Q: What stands out on this face of the cupin domain-containing protein from unclassified Flavobacteriales is an aspartate in a loop, which both chains of an antibody Fv reach. These are the sequences, numbered straight along each chain.
Target: MKKIILGLVVILYSCNCTVEEVNNYETKVLLKSVETDIMGETFNFPDSNAVITTAIRVLRSGESTGLHIHEAIPVVYMIDGEITISNDNGNNKIIKKGESFIGSTNNVHEAIATSDNDAVAYVVFIGSKDLQNTINK
Starting antibody: VH: QVQLVQSGAEVKKPGSSVKVSCKASGYTFTSNLIHWVRQAPGQGLEWMGWINIDSGTTQYNEKFKGRVTITADKSTSTAYMELSSLRSEDTAVYYCARKDKKTRYWGQGTTVTVSS VL: DIQMTQSPSSLSASVGDRVTITCKASQNIDDRLAWYQQKPGKAPKSLISSASTLASGVPSRFSGSGSGTDFTLTISSLQPEDFATYFCQQGYEGSRTFGQGTKVEIK

Backbone model:
Amino acid sequence: MKKIILGLVVILYSCNCTVEEVNNYETKVLLKSVETDIMGETFNFPDSNAVITTAIRVLRSGESTGLHIHEAIPVVYMIDGEITISNDNGNNKIIKKGESFIGSTNNVHEAIATSDNDAVAYVVFIGSKDLQNTINK
Amino acid sequence: QVQLVQSGAEVKKPGSSVKVSCKASGYTFTSNLIHWVRQAPGQGLEWMGWINIDSGTTQYNEKFKGRVTITADKSTSTAYMELSSLRSEDTAVYYCARKDKKTRYWGQGTTVTVSS
Amino acid sequence: DIQMTQSPSSLSASVGDRVTITCKASQNIDDRLAWYQQKPGKAPKSLISSASTLASGVPSRFSGSGSGTDFTLTISSLQPEDFATYFCQQGYEGSRTFGQGTKVEIK
Repeated sequence: MKKIILGLVVILYSCNCTVEEVNNYETKVLLKSVETDIMGETFNFPDSNAVITTAIRVLRSGESTGLHIHEAIPVVYMIDGEITISNDNGNNKIIKKGESFIGSTNNVHEAIATSDNDAVAYVVFIGSKDLQNTINK
Repeated sequence: QVQLVQSGAEVKKPGSSVKVSCKASGYTFTSNLIHWVRQAPGQGLEWMGWINIDSGTTQYNEKFKGRVTITADKSTSTAYMELSSLRSEDTAVYYCARKDKKTRYWGQGTTVTVSS
Repeated sequence: DIQMTQSPSSLSASVGDRVTITCKASQNIDDRLAWYQQKPGKAPKSLISSASTLASGVPSRFSGSGSGTDFTLTISSLQPEDFATYFCQQGYEGSRTFGQGTKVEIK
């Protein structure tokens, strides 16, 4: 049982990030049956065959991604730090270490690293060949 | 060298507003955020909010929500903090602060005195 | 909000003394704690970031330690210029909170 949990911890440690240690062997569900993104908008899977991209995204403390749009669905887990996500309607959402969310799709937004440490995220983009994961504005 | 220069001291009547400026210069651009912090006479430091100077995105301390407005002018690298409906307990030194790498740099402070 | 509690509120010490100031967070903040020094009539000055990293130009007699909820600032041999008020600040969240301060006075 510890080998599976240890494997997750080892993967997270190899990113040179601070990760909260898992204190039990039960599955921790981060997102369950979500139908809307972080801003409350519905989203759809791609109309064609899925193309998956995974990445580690690091924002230096106080840095912003700038304004951007995702055409693919971003599934995000916060490895470390805090981000504030803001859209063009002035809505802000605060995402903390250890939380997960569905990123805004097809809407302009920015992410700002608002904690004193760098923000580190694991991102899965669920897209297709004709979709761009990120379009900078 | 990082430098934050604030506007001069203000004397205000209760019920009025004050707007304090903070111009940033001389830094490597590792943080977009300017924080506002105040200190009443003989008291500790109290965080008021932050602004992303590029986008204008803000977060406020709930205590001041509705009375504080933080804005920025990206072209001049200047942030502003406006506090409305002033009371005598708003008498304080108001600081702006900005992180560059691992160090937080502070403005010289702006004394705001609220008196009848 | 994350509450930051400093101890003691004030202390008297002599030049050459070892001074220890503690700061306790109401929840885990990892190592996201900063220490500031403030002299009367002056803005705060950065001493330590990330619990233990000295800011540029800060003398090595200053050190910080701790993680999680309990943090310590130590001045190994107090100098005349060290008489000031010291504040801790959590940087775990975008909303910052400060300890109430510790005044270090000459004995």
Which aspartate is it, and what surrounds it?

A: It is the target's Asp116. H:Arg104 and L:Arg96 form salt bridges with it, L:Gln89 hydrogen-bonds to it, and L:Gly91 bonds to its backbone through its own. Nearby lie the target's Gly62 loop, a greasy patch at Ile112, and the charged residues Asp80, Glu82, Lys97 and Glu110. Everything said here about structure and effect is a structural model's prediction, plausible but not verified by experiment.

Q: The starting design is the current lead. The first round makes H:Lys99→Tyr and L:Gly94→Tyr. What do the old residues do?

A: H:Lys99 hydrogen-bonds to the target's Ser61 and to the backbone of Asp116; L:Gly94 makes a backbone hydrogen bond to Glu82. The double mutant is a poorer predicted binder, so the lead stays. L:Tyr94 keeps that bond and adds contact with Glu82 and Ile94, but H:Tyr99 only grazes Asp116. Losing lysine's positive charge beside an aspartate is a likely cause.

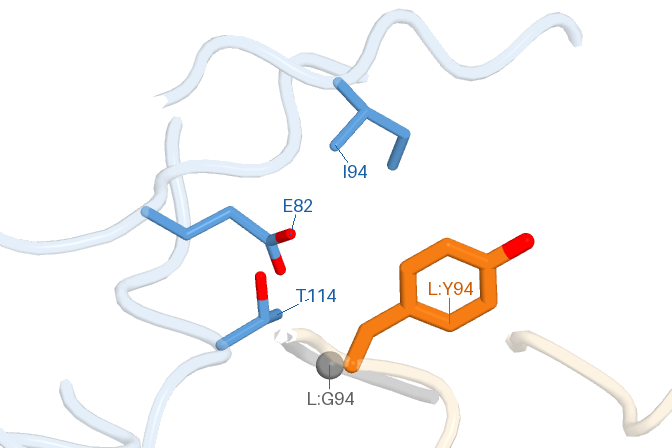
L:Gly94→Tyr near the target's Glu82, Ile94 and Thr114, with the old side chain gray, the new one orange and the target blue. Each close-up shows one of several predicted models, with close polar atoms joined by dashes; the discussion ignores those that don't recur across predictions.

Q: Next come H:Ser31→Lys, H:Asn32→Ala, H:Ser55→Arg and L:Arg96→Gln. The first two residues sit at the target's Gly62, H:Asn32 by a backbone-to-backbone bond. H:Ser55 hydrogen-bonds to Glu110, and L:Arg96 holds Asp116 and the backbone of Thr114.

A: Predicted affinity is lower, and the lead is unchanged. H:Arg55 gains a salt bridge with Glu110 and touches Leu67, yet H:Lys31 and H:Ala32 have only slight contact with Gly62, and L:Gln96 has little with Asp116. The lost charge pairing at Asp116 may outweigh the new one, though four mutations together cannot be separated.

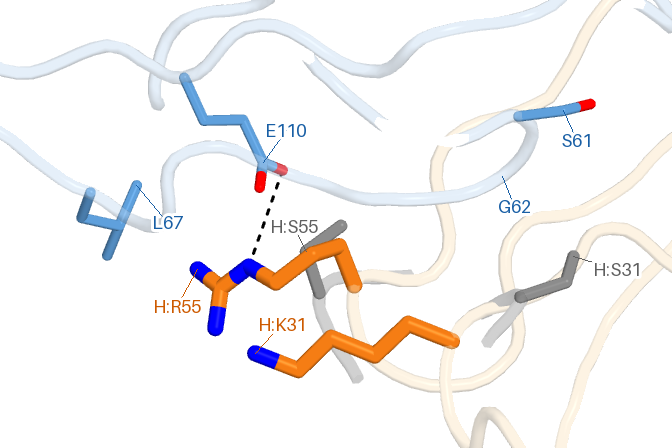
H:Ser55→Arg and H:Ser31→Lys near the target's Ser61, Gly62, Leu67 and Glu110.

Q: What about H:Ser31→Ala with L:Gly91→Tyr? The serine rests against Gly62, and the glycine makes the backbone bond to Asp116.

A: This pair is a far poorer predicted binder and is set aside. The model cannot place the complex reliably, so there are no new contacts to read. Glycine has no side chain, so a bulky tyrosine in its place may simply not fit.

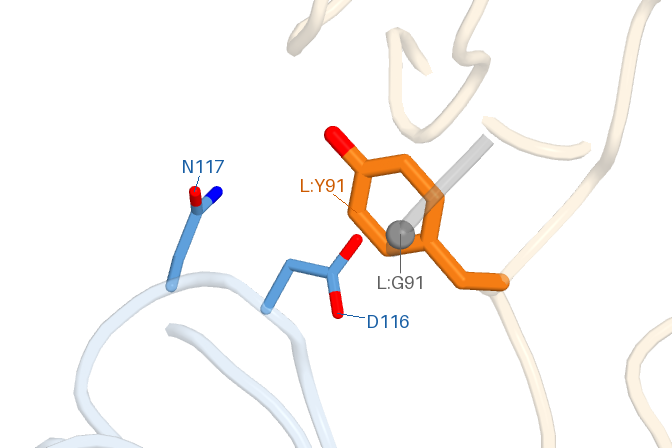
L:Gly91→Tyr near the target's Asp116 and Asn117.

Q: Another round on the same lead: H:Ser55→Ile, H:Lys99→Leu, L:Arg32→Lys and L:Gly91→Ser. What is at stake?

A: H:Ser55 bonds to Glu110, H:Lys99 to Ser61 and the backbone of Asp116, and L:Gly91 to Asp116 as before. L:Arg32 pairs with Asp80 and contacts Asn117, but sits close to the like-charged Lys97. Predicted affinity falls a long way, and the lead stands. Again the pose is too uncertain to interpret. Two polar side chains become greasy ones near charged partners, which probably hurts.

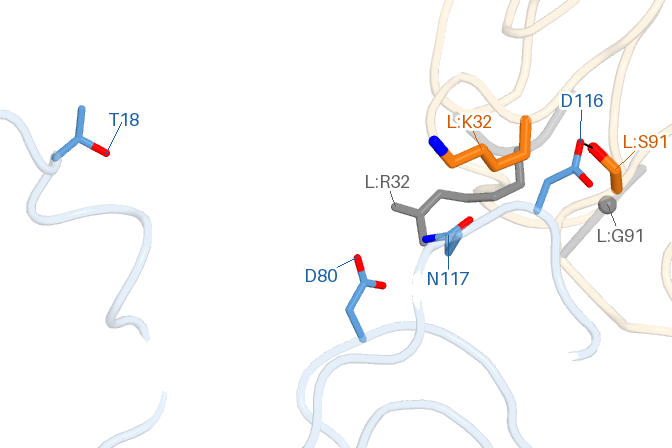
L:Arg32→Lys and L:Gly91→Ser near the target's Thr18, Asp80, Asp116 and Asn117.

Q: Then H:Leu33→Met and H:Arg104→Val. The leucine lies against Gly62, Ile112 and Thr114; the arginine pairs with Asp116.

A: The result is a poorer predicted binder, not adopted. H:Met33 keeps only Gly62, and H:Val104 has no steady contact. An uncharged valine cannot replace the salt bridge to Asp116, a likely part of the loss.

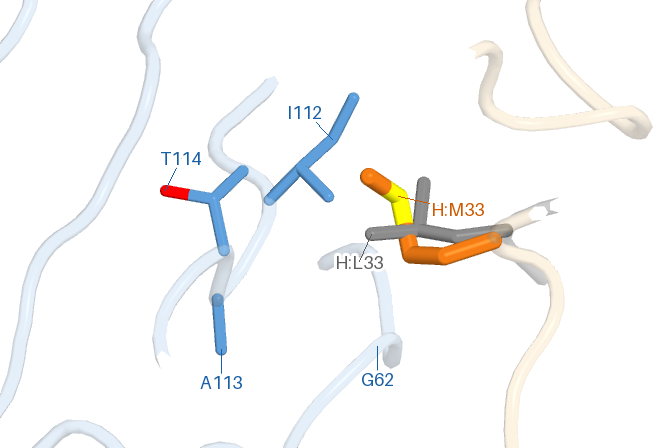
H:Leu33→Met near the target's Gly62, Ile112, Ala113 and Thr114.

Q: Now H:Asn52→Phe and H:Asp54→Asn. What does each old residue contribute?

A: H:Asn52 hydrogen-bonds to Glu110 and touches Ile112; H:Asp54 has no steady contact. Together they make a better predicted binder, and both mutations carry forward in the new current lead. H:Phe52 now covers Glu63, Ser64 and Ile112, while H:Asn54 still touches nothing steadily. The large aromatic ring probably suits the greasy Ile112 better than a small polar side chain, though the round does not isolate it from its partner.

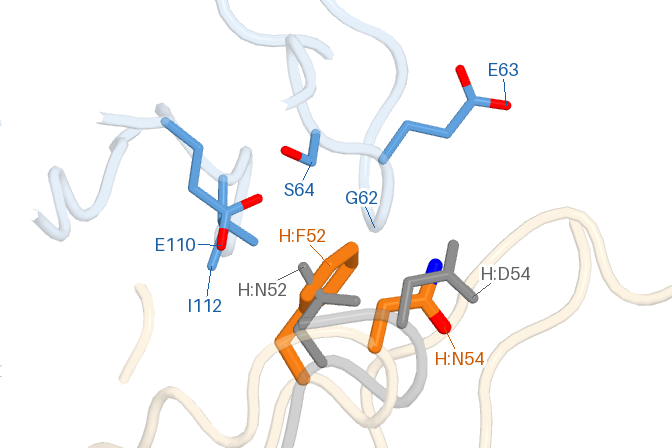
H:Asn52→Phe and H:Asp54→Asn near the target's Gly62, Glu63, Ser64, Glu110 and Ile112.

Q: On that lead, H:Gln59→Arg and L:Asp30→Tyr. The glutamine touches Ile94. The aspartate pairs with Lys97, despite like charges at Glu20 and Asp80.

A: Predicted affinity is lower, so neither is kept. H:Arg59 gains a salt bridge with Glu82, and L:Tyr30 still lies on Lys97 but without a charge to pair with it. That lost pairing may matter; contacts at Gly62 from H:Ser31 and H:Asn32 also disappear.

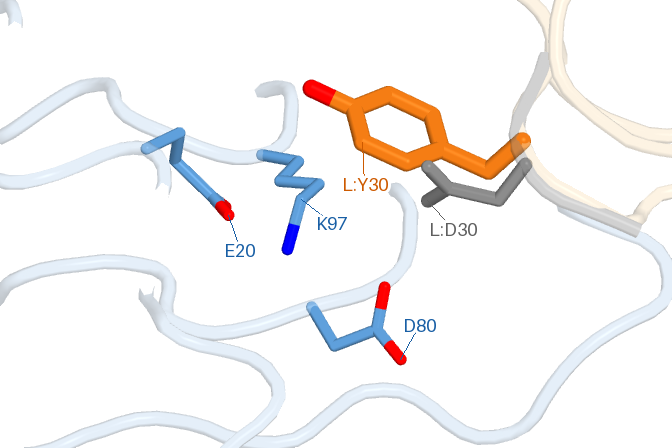
L:Asp30→Tyr near the target's Glu20, Asp80 and Lys97.

Q: The next set is H:Asn32→Val, H:Trp50→Asn, L:Arg32→Thr and L:Gly94→Phe. H:Trp50 covers Thr84 and Thr114; the other three hold Gly62, Asp80 with Asn117, and Glu82, as described.

A: It is a poorer predicted binder, and the lead remains. H:Val32 keeps its backbone bond and reaches Ser64 and Ile112, and L:Phe94 adds contact with Glu82 and Ile94. But H:Asn50 loses steady contact, and L:Thr32 keeps only Asn117. Asparagine is probably too small to fill in for tryptophan.

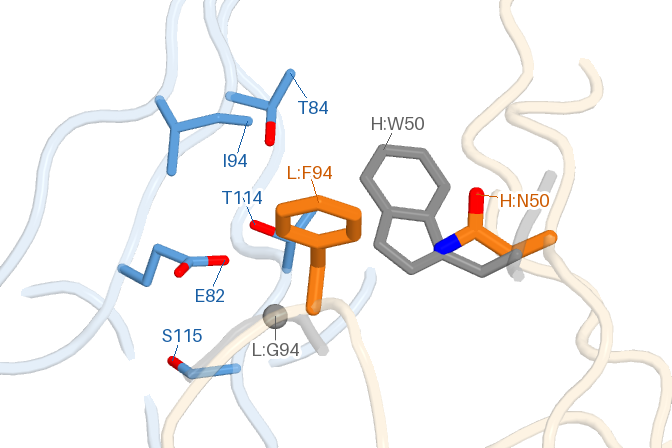
L:Gly94→Phe and H:Trp50→Asn near the target's Glu82, Thr84, Ile94, Thr114 and Ser115.

Q: How about H:Ser31→Thr, H:Thr57→Ile, L:Tyr92→Lys and L:Glu93→Leu?

A: H:Ser31 touches Gly62, H:Thr57 hydrogen-bonds to Ser86 and leans on Ile112, and L:Tyr92 lies on Lys97. L:Glu93 pairs with Lys96 but sits near the like-charged Glu82. With all four changed, predicted affinity is far lower, and the lead holds. H:Thr31 gains a bond to Gly62's backbone, and H:Ile57 touches Glu110 but loses the bond to Ser86. L:Lys92 has only faint contacts, and L:Leu93 merely touches Lys96. One likely problem is lysine's positive charge facing Lys97.

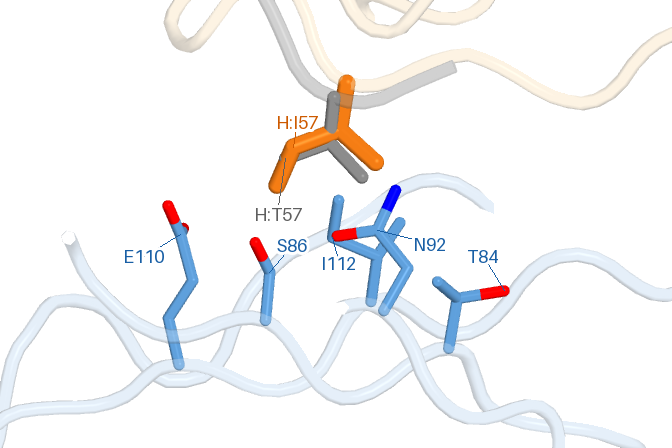
H:Thr57→Ile near the target's Thr84, Ser86, Asn92, Glu110 and Ile112.

Q: Then H:Trp50→Leu, L:Arg32→Asn, L:Ser95→Glu and L:Arg96→Asn. L:Ser95 has only a faint contact with Glu82; the others do what they did before.

A: This is a much poorer predicted binder, and nothing carries forward. No dependable pose emerges, so the contacts cannot say why. Removing L:Arg96's positive charge opposite Asp116 is a plausible contributor.

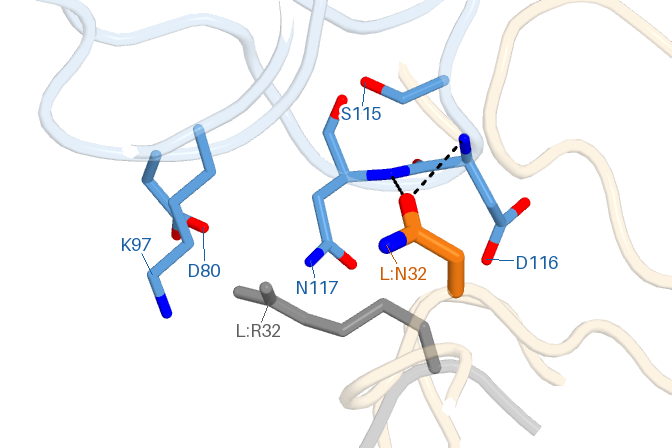
L:Arg32→Asn near the target's Asp80, Lys97, Ser115, Asp116 and Asn117.

Q: Still on the same lead: H:Asn32→Arg, H:Ile53→Leu, L:Arg32→Val and L:Glu93→Ser. H:Ile53 has no steady contact, and the other three are familiar.

A: Predicted affinity is higher, and all four join the new current lead. H:Arg32 keeps the backbone bond to Gly62, and H:Leu53 still touches nothing steadily. L:Val32 gives up the Asp80 salt bridge but rests on Asp116 and Asn117; L:Ser93 gives up Lys96 and lies lightly by Glu82. Relief from like charges at Lys97 and Glu82 may help, but the gain cannot be assigned to one mutation.

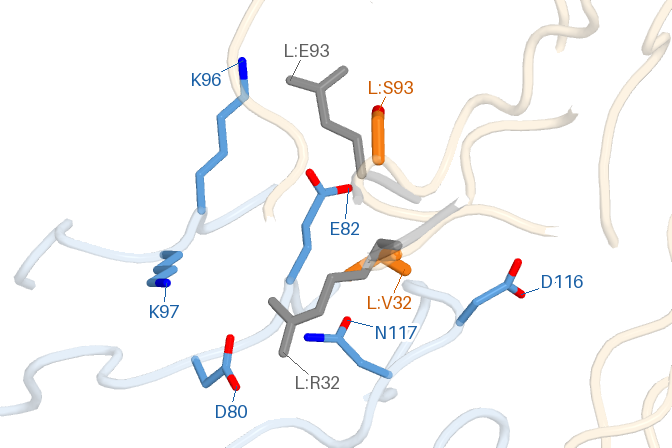
L:Arg32→Val and L:Glu93→Ser near the target's Asp80, Glu82, Lys96, Lys97, Asp116 and Asn117.

Q: From there, H:Arg32→Thr, H:Thr58→Ile, L:Ser93→Tyr and L:Arg96→Asn. H:Thr58 is only loosely near Asn92, and L:Arg96 now also touches Ser115.

A: The combination is a poorer predicted binder, so the lead stays. H:Ile58 gains a backbone bond to Asn92 and L:Tyr93 touches Lys96, but H:Thr32 loses the Gly62 bond, and L:Asn96 is left with a weak contact at Asp116. The missing charge there is again a likely factor.

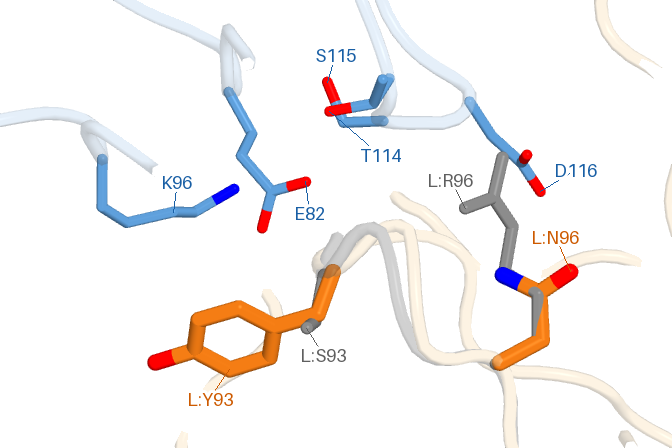
L:Arg96→Asn and L:Ser93→Tyr near the target's Glu82, Lys96, Thr114, Ser115 and Asp116.

Q: What of L:Gly91→Tyr with L:Tyr92→Arg? The glycine still bonds to Asp116's backbone; the tyrosine has faint contacts with Glu82, Lys97 and Ser115.

A: Predicted affinity drops sharply, and the lead is untouched. The model offers no trustworthy pose. Bulk at the glycine position is a reasonable suspect, as is arginine's positive charge near Lys97.

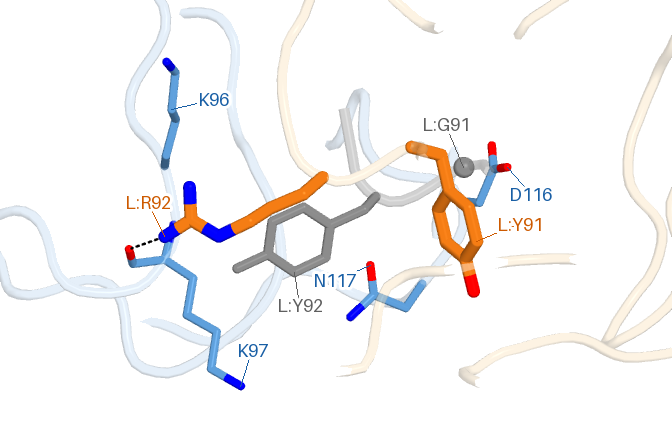
L:Tyr92→Arg and L:Gly91→Tyr near the target's Lys96, Lys97, Asp116 and Asn117.

Q: Next, H:Ser31→Asn, H:Phe52→Ala, H:Thr57→Val and L:Tyr92→Asn. What do they replace?

A: H:Ser31 has light contact with Ser61 and Gly62. H:Phe52 covers Glu63, Ser64, Glu110 and Ile112, H:Thr57 bonds to Ser86, and L:Tyr92 is as before. The outcome is a poorer predicted binder, and the lead is kept. H:Asn31 bonds to Ser61's backbone, but H:Ala52 is left with a trace of Ile112, H:Val57 loses its hydrogen bond, and L:Asn92 stays marginal. Alanine is probably too small to cover what phenylalanine covers.

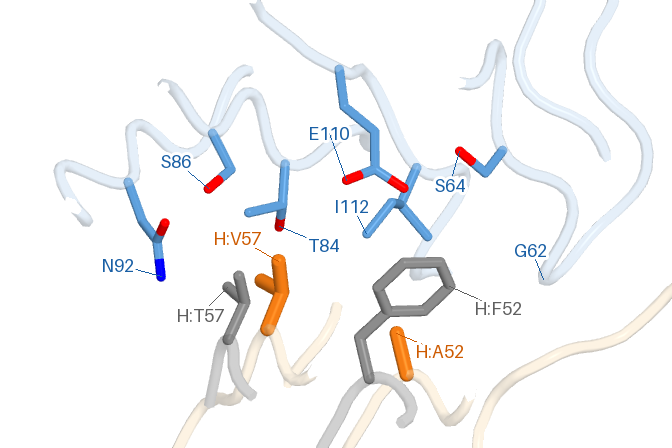
H:Thr57→Val and H:Phe52→Ala near the target's Gly62, Ser64, Thr84, Ser86, Asn92, Glu110 and Ile112.

Q: Then H:Thr30→Tyr, H:Arg32→Val, H:Arg104→Lys and L:Val32→Met. H:Thr30 touches Arg60; the others hold Gly62, Asp116, and Asp116 with Asn117.

A: This is a far poorer predicted binder, and it is dropped. H:Lys104 keeps the salt bridge, as its charge allows. H:Tyr30 and H:Val32 lose steady contact, and L:Met32 keeps only Asn117. The lost hold on the Gly62 loop may contribute, but the contacts do not fully explain so large a fall.

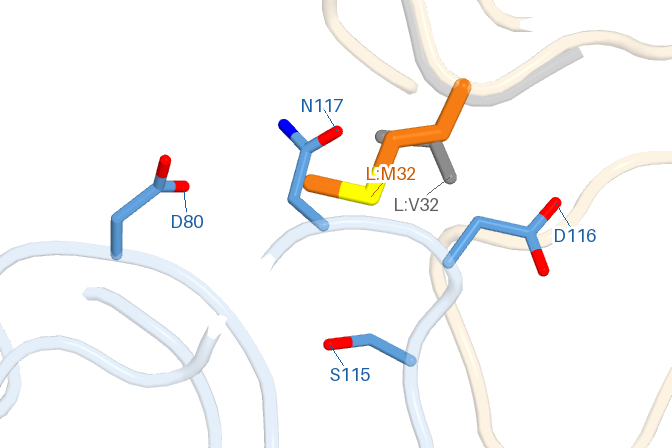
L:Val32→Met near the target's Asp80, Ser115, Asp116 and Asn117.

Q: And H:Thr57→Arg with L:Gly94→Ala, replacing the bond to Ser86 and the glycine whose backbone holds Glu82?

A: Predicted affinity is lower; the lead does not change. Yet H:Arg57 gains a salt bridge with Glu110 and a bond to Asn87's backbone, while L:Ala94 keeps its backbone bond and touches Thr114. The bond to Ser86 is gone, but the contacts, mostly gains, do not really explain the result.

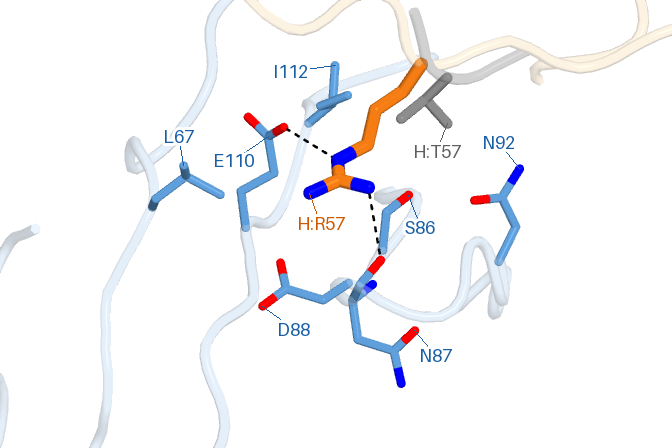
H:Thr57→Arg near the target's Leu67, Ser86, Asn87, Asp88, Asn92, Glu110 and Ile112.

Q: Consider L:Gln89→Lys and L:Arg96→Tyr, both at Asp116. The glutamine hydrogen-bonds to it; the arginine forms a salt bridge and also holds Thr114 and Ser115.

A: The two designs are level in predicted affinity, so the lead is retained. L:Lys89 now makes the salt bridge, and L:Tyr96 hydrogen-bonds to Asp116 and lies against it. The positive charge has in effect moved from one position to the other, which may be why little changes.

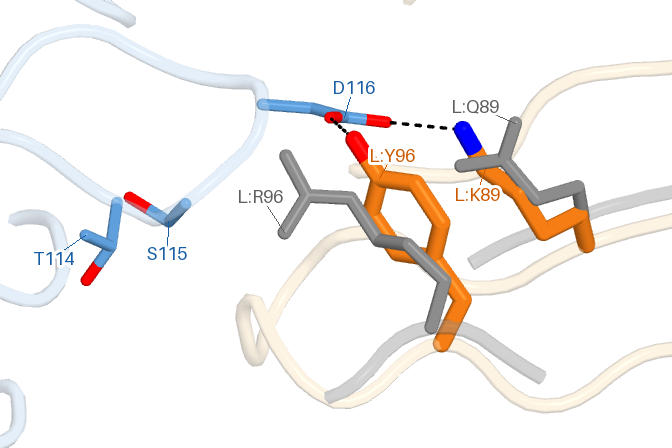
L:Arg96→Tyr and L:Gln89→Lys near the target's Thr114, Ser115 and Asp116.

Q: Which design finishes as the overall best?

A: The lead carrying H:Asn32→Arg, H:Asn52→Phe, H:Ile53→Leu, H:Asp54→Asn, L:Arg32→Val and L:Glu93→Ser. It is a far better predicted binder than the starting antibody.
Final antibody: VH: QVQLVQSGAEVKKPGSSVKVSCKASGYTFTSRLIHWVRQAPGQGLEWMGWIFLNSGTTQYNEKFKGRVTITADKSTSTAYMELSSLRSEDTAVYYCARKDKKTRYWGQGTTVTVSS VL: DIQMTQSPSSLSASVGDRVTITCKASQNIDDVLAWYQQKPGKAPKSLISSASTLASGVPSRFSGSGSGTDFTLTISSLQPEDFATYFCQQGYSGSRTFGQGTKVEIK

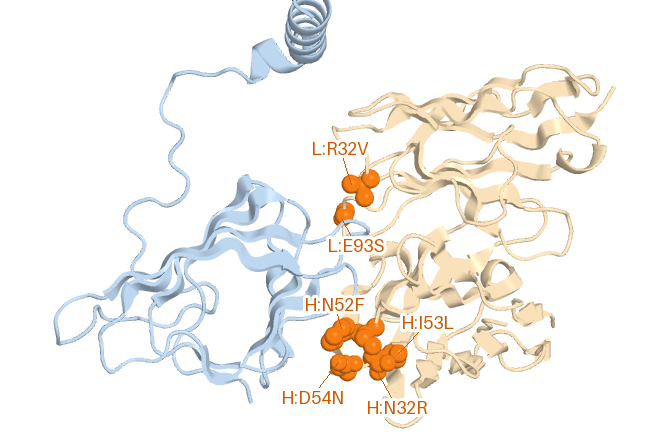
The whole final complex, with the target pale blue, the binder pale orange and the side chains that differ from the start shown as orange spheres.

Q: What, then, does this target want from a binder?

A: The predictions favor positive charge around the target's Asp116. H:Arg104 and H:Lys99 are best left alone, and L:Arg96 seems replaceable only when L:89 supplies the charge instead. L:Gly91 should stay glycine: serine and tyrosine both coincide with large losses, though always alongside other mutations.

Over the patch around Ile112, an aromatic at H:52 is favored, with H:Trp50 beside it on Thr84 and Thr114. Smaller replacements at either position come with losses. H:Thr57 is best kept, since isoleucine, valine and arginine all lose its bond to Ser86 and all rank lower in their combinations.

At Gly62, the backbone bond from H:32 looks worth preserving. Arginine there belongs to the best design, but its side chain shows no contact of its own. On the light chain, L:Asp30 suits Lys97, valine at L:32 suits Asp116 and Asn117, and glycine at L:94 outlasts alanine, phenylalanine and tyrosine, although its backbone bond survives in all of them.

What to avoid is bulk at L:91, added positive charge at L:92 near Lys97, and greasy side chains in place of those that pair with Asp116. A new salt bridge is no guarantee either: arginines at H:55, H:57 and H:59 each gain one, yet none of those combinations is a better predicted binder. Most mutations were tested together, so these are leanings, not isolated effects.